The starting design was a 112-residue nanobody directed at a sequence from TraI, a conjugative transfer relaxase of Gammaproteobacteria.

Target: MQRQQMVNFVKDLPILLTDGDYPDVDHSADGIRVTIQTLRQVANAHGIPAGQLLRGISASDECQFDEGETVLFTAHAKR

Starting nanobody: EVQLVESGGGLVQAGGSLRLSCVASGIIPDDYILAWYRQPPGNERDWVATIAGGRIRYADSVKGRFTVSRDNAKNTLYLQMNSLEPEDTATYYCWDIEDDIWGQGTLVTVSS

Co-folded model of the target and the binder:
Amino acid sequence: MQRQQMVNFVKDLPILLTDGDYPDVDHSADGIRVTIQTLRQVANAHGIPAGQLLRGISASDECQFDEGETVLFTAHAKR
Amino acid sequence: EVQLVESGGGLVQAGGSLRLSCVASGIIPDDYILAWYRQPPGNERDWVATIAGGRIRYADSVKGRFTVSRDNAKNTLYLQMNSLEPEDTATYYCWDIEDDIWGQGTLVTVSS
Repeated sequence: MQRQQMVNFVKDLPILLTDGDYPDVDHSADGIRVTIQTLRQVANAHGIPAGQLLRGISASDECQFDEGETVLFTAHAKR
Repeated sequence: EVQLVESGGGLVQAGGSLRLSCVASGIIPDDYILAWYRQPPGNERDWVATIAGGRIRYADSVKGRFTVSRDNAKNTLYLQMNSLEPEDTATYYCWDIEDDIWGQGTLVTVSS
């Protein structure tokens, strides 16, 4: 996957996580929190190597790694 | 398969410093996501810091006190811990998030 396609995919993740039937997705005032294990499942479901997705997440300013082996998407905190 | 081994833990008095090492058994690409996590006794595992390429992020509770660094020639990830507090007492783990590989942990005890 090209770098710009990955940037776009990461930006769409909050929507995919909200609309999908994925486990361990938590919606709060702080944003959308999801486990890294669930993100590996999302990558697999889209034919993306999990490491590639996680590197895209680590490079994004719209999310951060957080407690409990999770990622927090703050750009969509008030959805 | 790469294996990770943490070391450098021990007993230290509050206000002290300690440097942890995480040695990998093989080369981990520089853009892989490596992390330090810690598990206080009787509690859940907490995020401490993440490094991926040139980007390092810290949990708010450790900012300004802890520093992550990496020596690629030695396949080693470091955690320099300064101004230690009793609340920093935990087993510290390194994690290769990309390969989903954890070390076995090293115990840090901070006494008052």

Structures and outcomes here are model predictions, and experiments might show otherwise. Numbering runs sequentially along each chain, without an antibody scheme, and both chains have an Arg55.

The nanobody's CDR1 rested on a target helix at Leu54, Arg55 and Ser58. In CDR2, binder Arg55 and Arg57 reached the following loop and strand. In CDR3, Glu98 and Asp100 formed salt bridges with target Arg55 and Arg40, while Trp95 and Ile97 met hydrophobic side chains. Framework residues lay along target Phe65 to Glu69. Each mutant was compared with its parent, the best design up to that point.

## Mutant 1: positions 55 and 100

As far as binding the target goes, Arg55→Gln with Asp100→Ser was predicted to be detrimental. Binder Arg55 had paired with target Asp61 and hydrogen-bonded to the Ala59 backbone, while Asp100 had paired with target Arg40. Neutral side chains can form neither salt bridge, which may explain why the mutant could not be placed reliably.

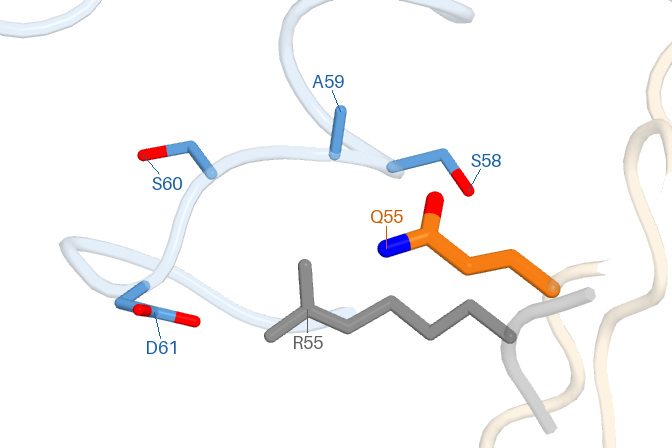
Arg55→Gln near target Ala59 and Asp61, with the old side chain gray, the new one orange and target residues blue. Here and below, any dashes link polar atoms that lie close in one sampled model; some don't hold up in repeat predictions, and the text doesn't count them.

## Mutant 2: positions 32 and 100

Introduced into the binder, Tyr32→Arg and Asp100→Pro gave a severely compromised predicted affinity. No dependable pose emerged. Tyr32 had grazed target Arg55, where an arginine could be repelled. Proline removed the charge facing target Arg40 and would also constrain CDR3.

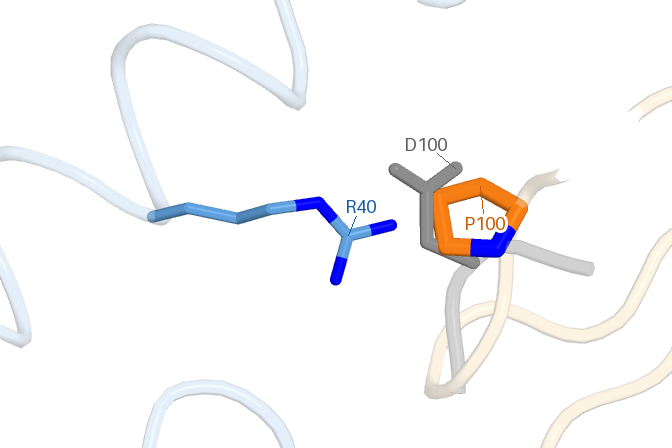
Asp100→Pro beside target Arg40, with the designs superimposed.

## Mutant 3: positions 32 and 33

The Tyr32→Trp and Ile33→Ala changes seemed to help predicted binding, and both were carried forward. Tryptophan packed against target Arg55, which tyrosine had only brushed, perhaps because its larger ring suits the flat guanidinium group. Alanine touched target Phe65, giving up isoleucine's contacts with Leu54, Arg55 and Ser58. Binder Asp31 and Glu98 also lost some packing. Neither mutation can be credited alone.

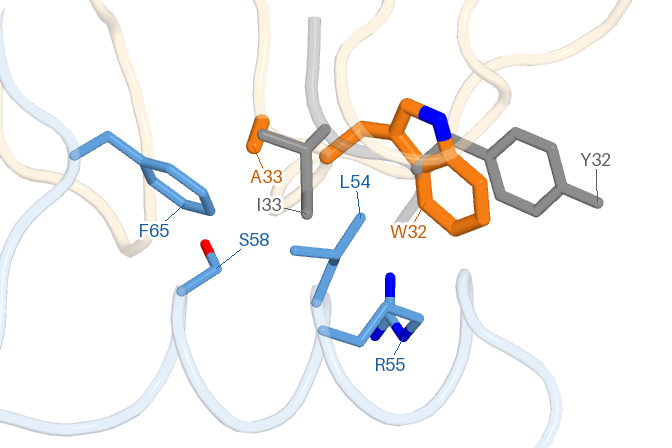
Tyr32→Trp and Ile33→Ala with target Leu54, Arg55, Ser58 and Phe65.

## Mutant 4: positions 57 and 100

For target binding, Arg57→Gly with Asp100→Met was computed to be highly detrimental. In this parent, Arg57 had touched target Gln64, hydrogen-bonded to the Phe65 backbone and paired with Asp66. Glycine has no side chain to do this, and methionine has no charge for target Arg40. The binding mode became uncertain.

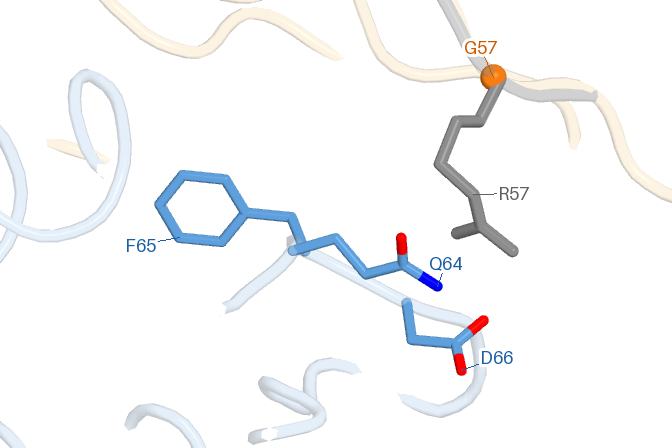
Arg57→Gly near target Gln64, Phe65 and Asp66, with the designs superimposed.

## Mutant 5: position 28

Placed in CDR1, Ile28→Leu gave an improved predicted affinity and joined the parent. Neither side chain touched the target consistently, so the contacts do not explain the gain.

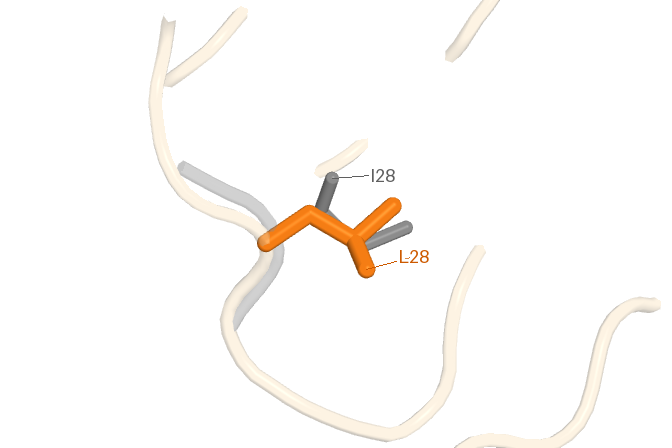
Ile28→Leu with the designs superimposed and no target residue near enough to draw.

## Mutant 6: positions 55 and 58

The Arg55→Asn and Tyr58→Trp changes seemed to hurt modelled binding. The short, neutral asparagine lost the salt bridge to target Asp61 and found no lasting replacement. Binder position 58 stayed clear of the target with either ring, making the lost bridge the likelier cause.

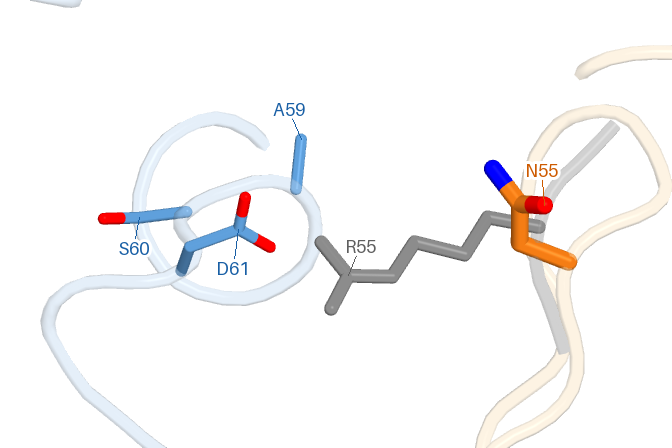
Arg55→Asn near target Ala59, Ser60 and Asp61.

## Mutant 7: positions 53 and 58

As far as binding goes, Gly53→Lys with Tyr58→Ile was predicted to be strongly detrimental. Gly53 had only skimmed target Arg55, whereas lysine bonded to the target's Ala59 backbone and paired with Asp61. Binder position 58 again made no stable contact. However, framework Arg45 and Asp46 lost contacts with target Glu69 and Glu67, so the new salt bridge may have come at the expense of fit elsewhere.

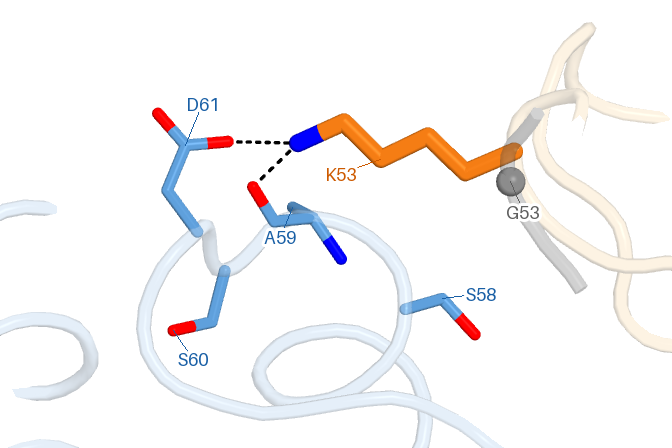
Gly53→Lys near target Ala59 and Asp61, with the designs superimposed.

## Mutant 8: positions 33 and 52

Together, Ala33→Asn and Ala52→Ser gave an improved computed affinity, and this mutant became the parent. Both alanines had scarcely reached target Ser58, and both replacements hydrogen-bonded to it. Asn33 also packed against target Arg55, and binder Glu98 regained contact with target Gly51. Small polar side chains plausibly suited this hydroxyl on the helix.

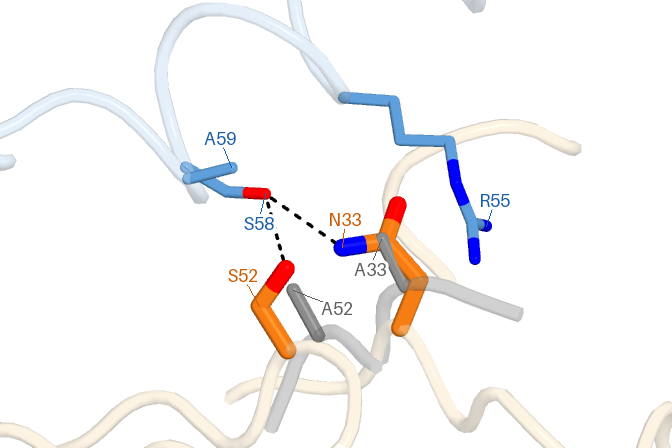
Ala33→Asn and Ala52→Ser with target Arg55, Ser58 and Ala59.

## Mutant 9: positions 31 and 55

The Asp31→Ser and Arg55→Gly changes seemed to hurt predicted binding badly. Ser31 could hydrogen-bond to target Arg55 but could not keep aspartate's salt bridge. Gly55 lost the links to target Ala59 and Asp61, and binder Ser52 came away from target Ser58. Losing two charge pairs probably loosened both loops' hold.

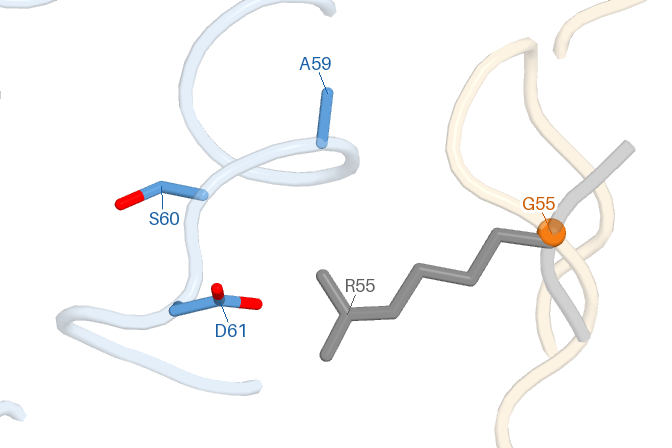
Arg55→Gly near target Ala59, Ser60 and Asp61.

## Mutant 10: positions 52 and 100

For binding the target, Ser52→Asn with Asp100→Trp was modelled as very detrimental, leaving no trustworthy pose. Asparagine may have been too large for serine's place against target Ser58, while tryptophan put an uncharged ring where the bridge to target Arg40 had been.

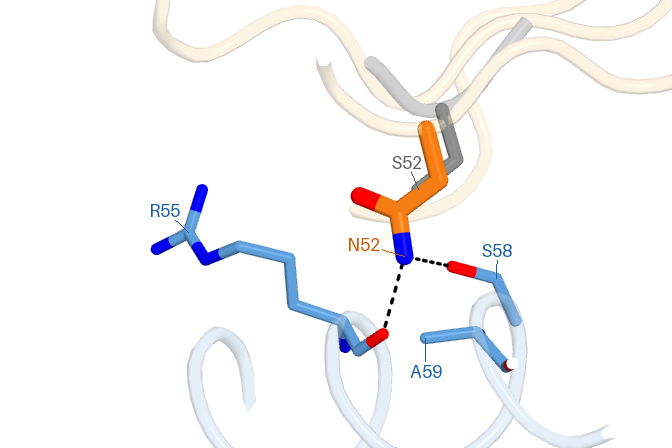
Ser52→Asn near target Arg55, Ser58 and Ala59.

## Mutant 11: position 98

Introduced alone, Glu98→Arg gave a greatly compromised predicted affinity. Glutamate had lain against target Gly51 and formed a salt bridge with target Arg55. Reversing the charge presumably turned attraction into repulsion, and the complex could not be modelled with confidence.

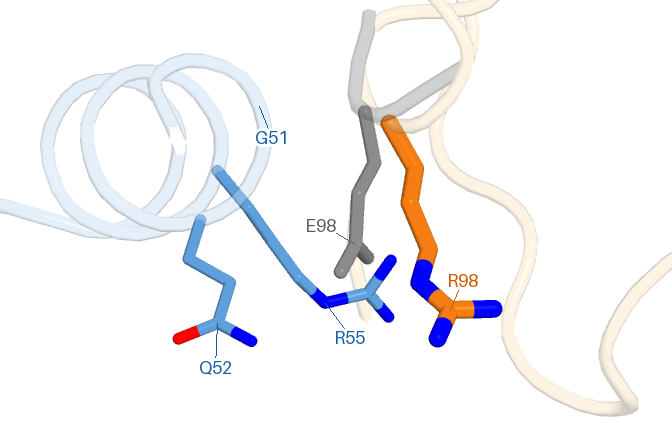
Glu98→Arg near target Gly51, Gln52 and Arg55, with the designs superimposed.

## Mutant 12: position 100

The Asp100→Lys change seemed to hurt computed binding severely. A positive side chain replaced the acidic partner of target Arg40, and no reliable pose remained. This single mutation showed that position 100 mattered in its own right, although it could not separate losing the bridge from adding repulsion.

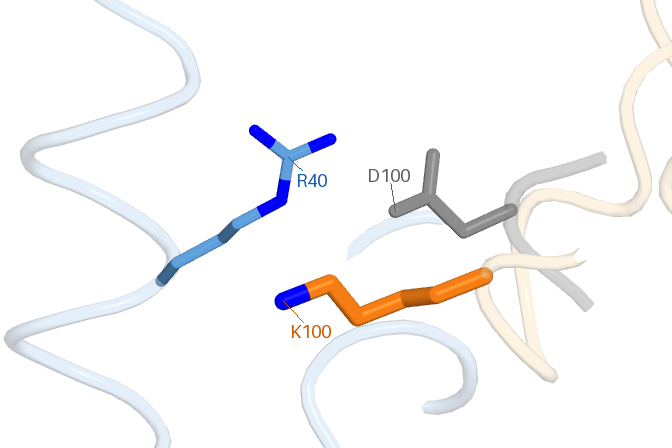
Asp100→Lys beside target Arg40.

## Mutant 13: positions 33 and 52

As far as binding goes, Asn33→Trp with Ser52→Ala was predicted to be highly detrimental. Both residues that had hydrogen-bonded to target Ser58 were gone, and the pose was unresolved. Earlier parents had tolerated Ala52, which suggests that the bulky tryptophan crowded the helix.

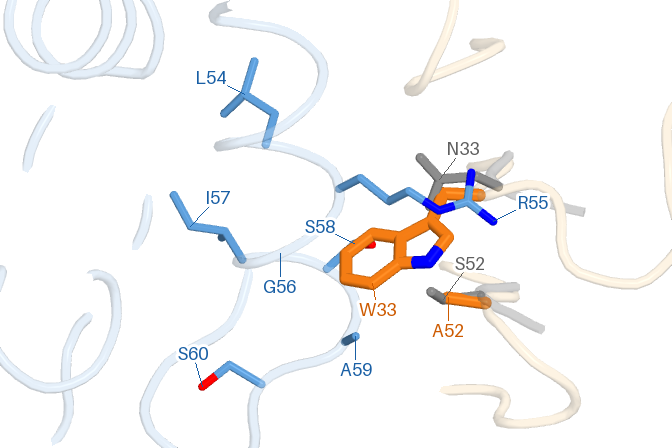
Asn33→Trp and Ser52→Ala along target Leu54 to Ser60, with the designs superimposed.

## Mutant 14: positions 52 and 98

In the binder, Ser52→Gly and Glu98→Ile gave a much reduced predicted affinity. Glycine lost touch with target Ser58. Isoleucine still packed against target Arg55 but without a salt bridge, suggesting that packing could not replace charge. Binder Asp31 also lost its backbone hydrogen bond to that arginine, and binder Asp46 sat near the like-charged target Glu67.

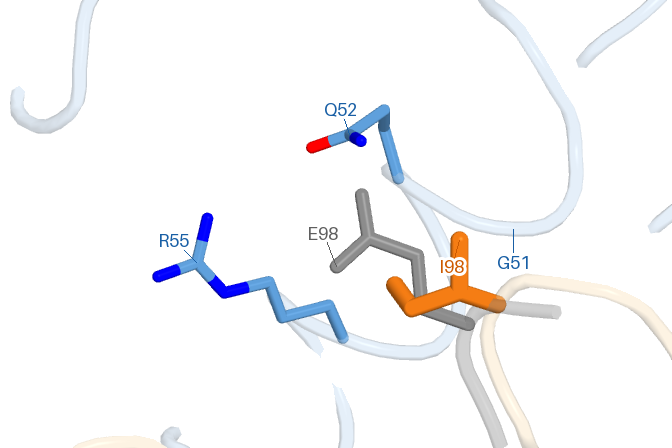
Glu98→Ile near target Gly51, Gln52 and Arg55.

## Mutant 15: positions 57 and 100

The Arg57→His and Asp100→Thr changes seemed to hurt modelled binding greatly. Arginine had hydrogen-bonded to the target backbone at Ser58, Ser60 and Cys63, whereas the shorter histidine reached Ser58 and Phe65. Threonine offered target Arg40 only a hydrogen bond. The binder shifted, and Asp31's salt bridge and Asn33's bond to target Ser58 were lost. New contacts elsewhere apparently did not compensate.

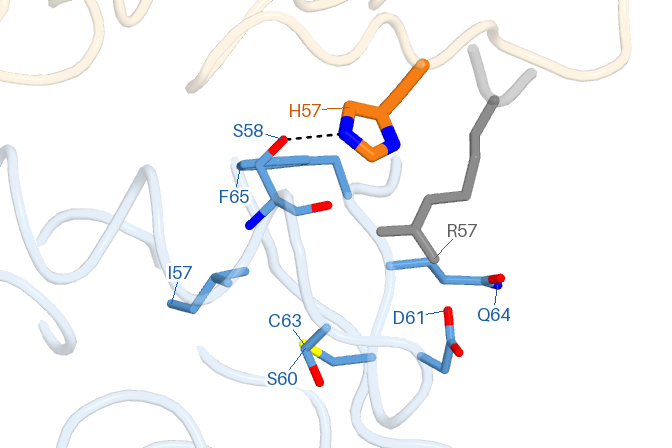
Arg57→His with target Ser58, Ser60, Cys63 and Phe65.

## Mutant 16: positions 50 and 95

For target binding, Thr50→Lys with Trp95→Asp was computed to be strongly detrimental, with no settled pose. Trp95 had covered target Ile36, Leu54 and Phe65, and Thr50 had lightly touched Ser58 and Phe65. Both mutations brought charges to a largely hydrophobic patch, where shedding their water would probably be costly.

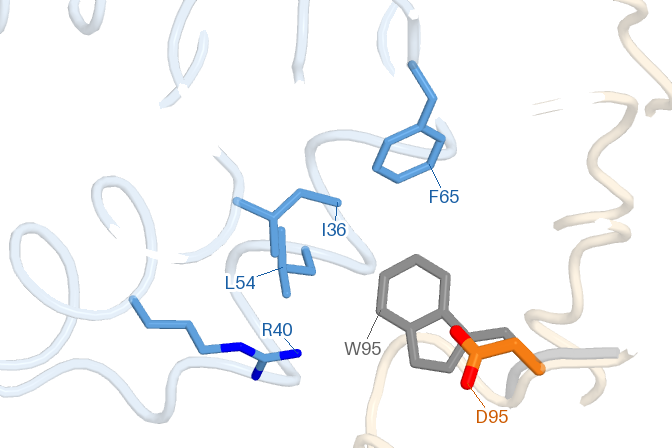
Trp95→Asp near target Ile36, Leu54 and Phe65, with the designs superimposed.

## Mutant 17: position 55

On its own, Arg55→Tyr gave a heavily compromised predicted affinity. Tyrosine kept neither link to target Ala59 and Asp61. Binder Asp31, Arg45 and Trp95 lost contacts too, and binder Asp46 approached the like-charged target Glu67. Together with the glutamine, asparagine and glycine mutants, this suggested a need for positive charge and reach.

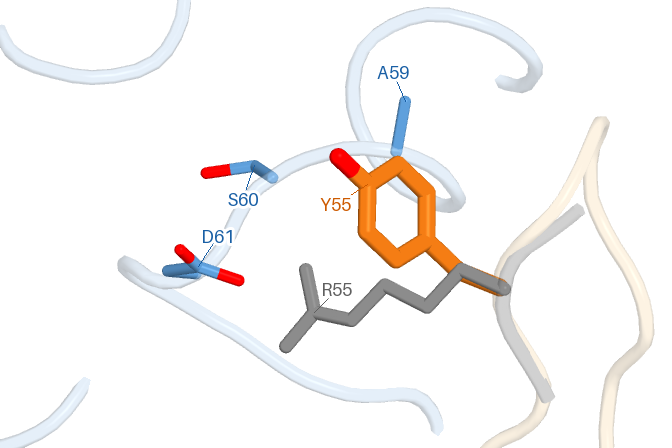
Arg55→Tyr near target Ala59, Ser60 and Asp61.

## Mutant 18: position 33

The Asn33→Ile change, which restored the starting residue, seemed to hurt predicted binding. Isoleucine packed against target Arg55, Ser58 and Phe65 but could not hydrogen-bond to Ser58. The pose moved, adding some framework contacts while losing those to target Gly68 and the Asp31 salt bridge. This supported a contribution from Asn33 itself.

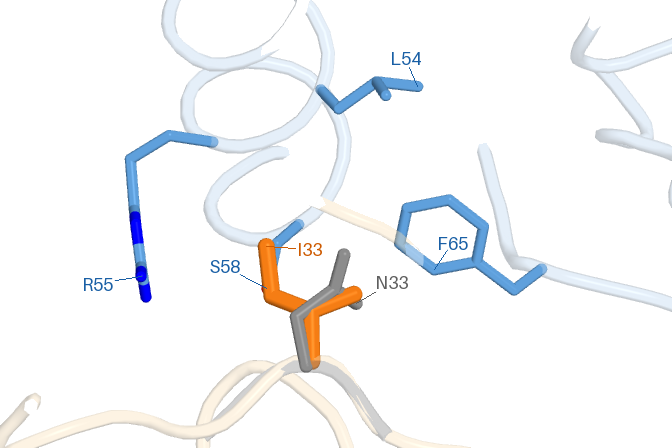
Asn33→Ile with target Arg55, Ser58 and Phe65, the designs superimposed.

## What the target wants

The best design was mutant 8, which carried Ile28→Leu, Tyr32→Trp, Ile33→Asn and Ala52→Ser. It was predicted to bind far better than the start, with a confidently modelled interface.

Final nanobody: EVQLVESGGGLVQAGGSLRLSCVASGILPDDWNLAWYRQPPGNERDWVATISGGRIRYADSVKGRFTVSRDNAKNTLYLQMNSLEPEDTATYYCWDIEDDIWGQGTLVTVSS

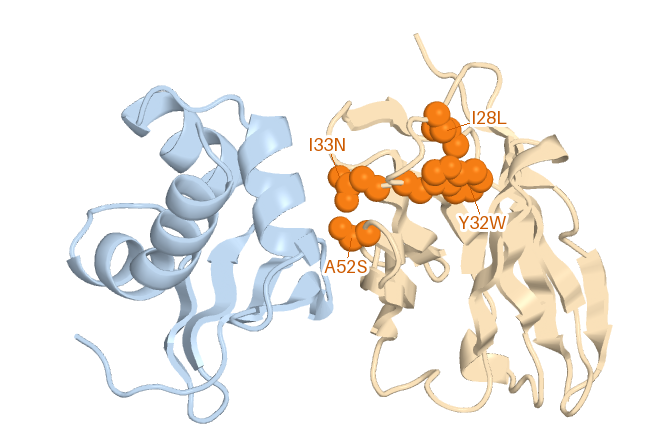
The final complex, with the target pale blue, the binder pale orange and side chains that differ from the start as orange spheres.

The predictions favored matched charges: binder Asp100 for target Arg40, binder Asp31 and Glu98 for target Arg55, and binder Arg55 for target Asp61. They also favored small hydrogen-bonding side chains, Asn33 and Ser52, beside target Ser58.

Binder Trp95 and Ile97 supplied hydrophobic cover for target Leu54 and Phe65, binder Arg57 bonded to the target backbone, and framework residues 44 to 47 lined target Phe65 to Glu69. The evidence here was weaker, since these positions, like Asp31, were changed only in pairs or not at all. Leu28 and Trp32 were worth keeping, although neither was among the final design's main contacts.

The predictions argued against neutralizing or reversing the paired charges, placing large hydrophobic side chains at binder position 33, putting charge against the hydrophobic patch, and gaining one contact at the cost of the framework's fit.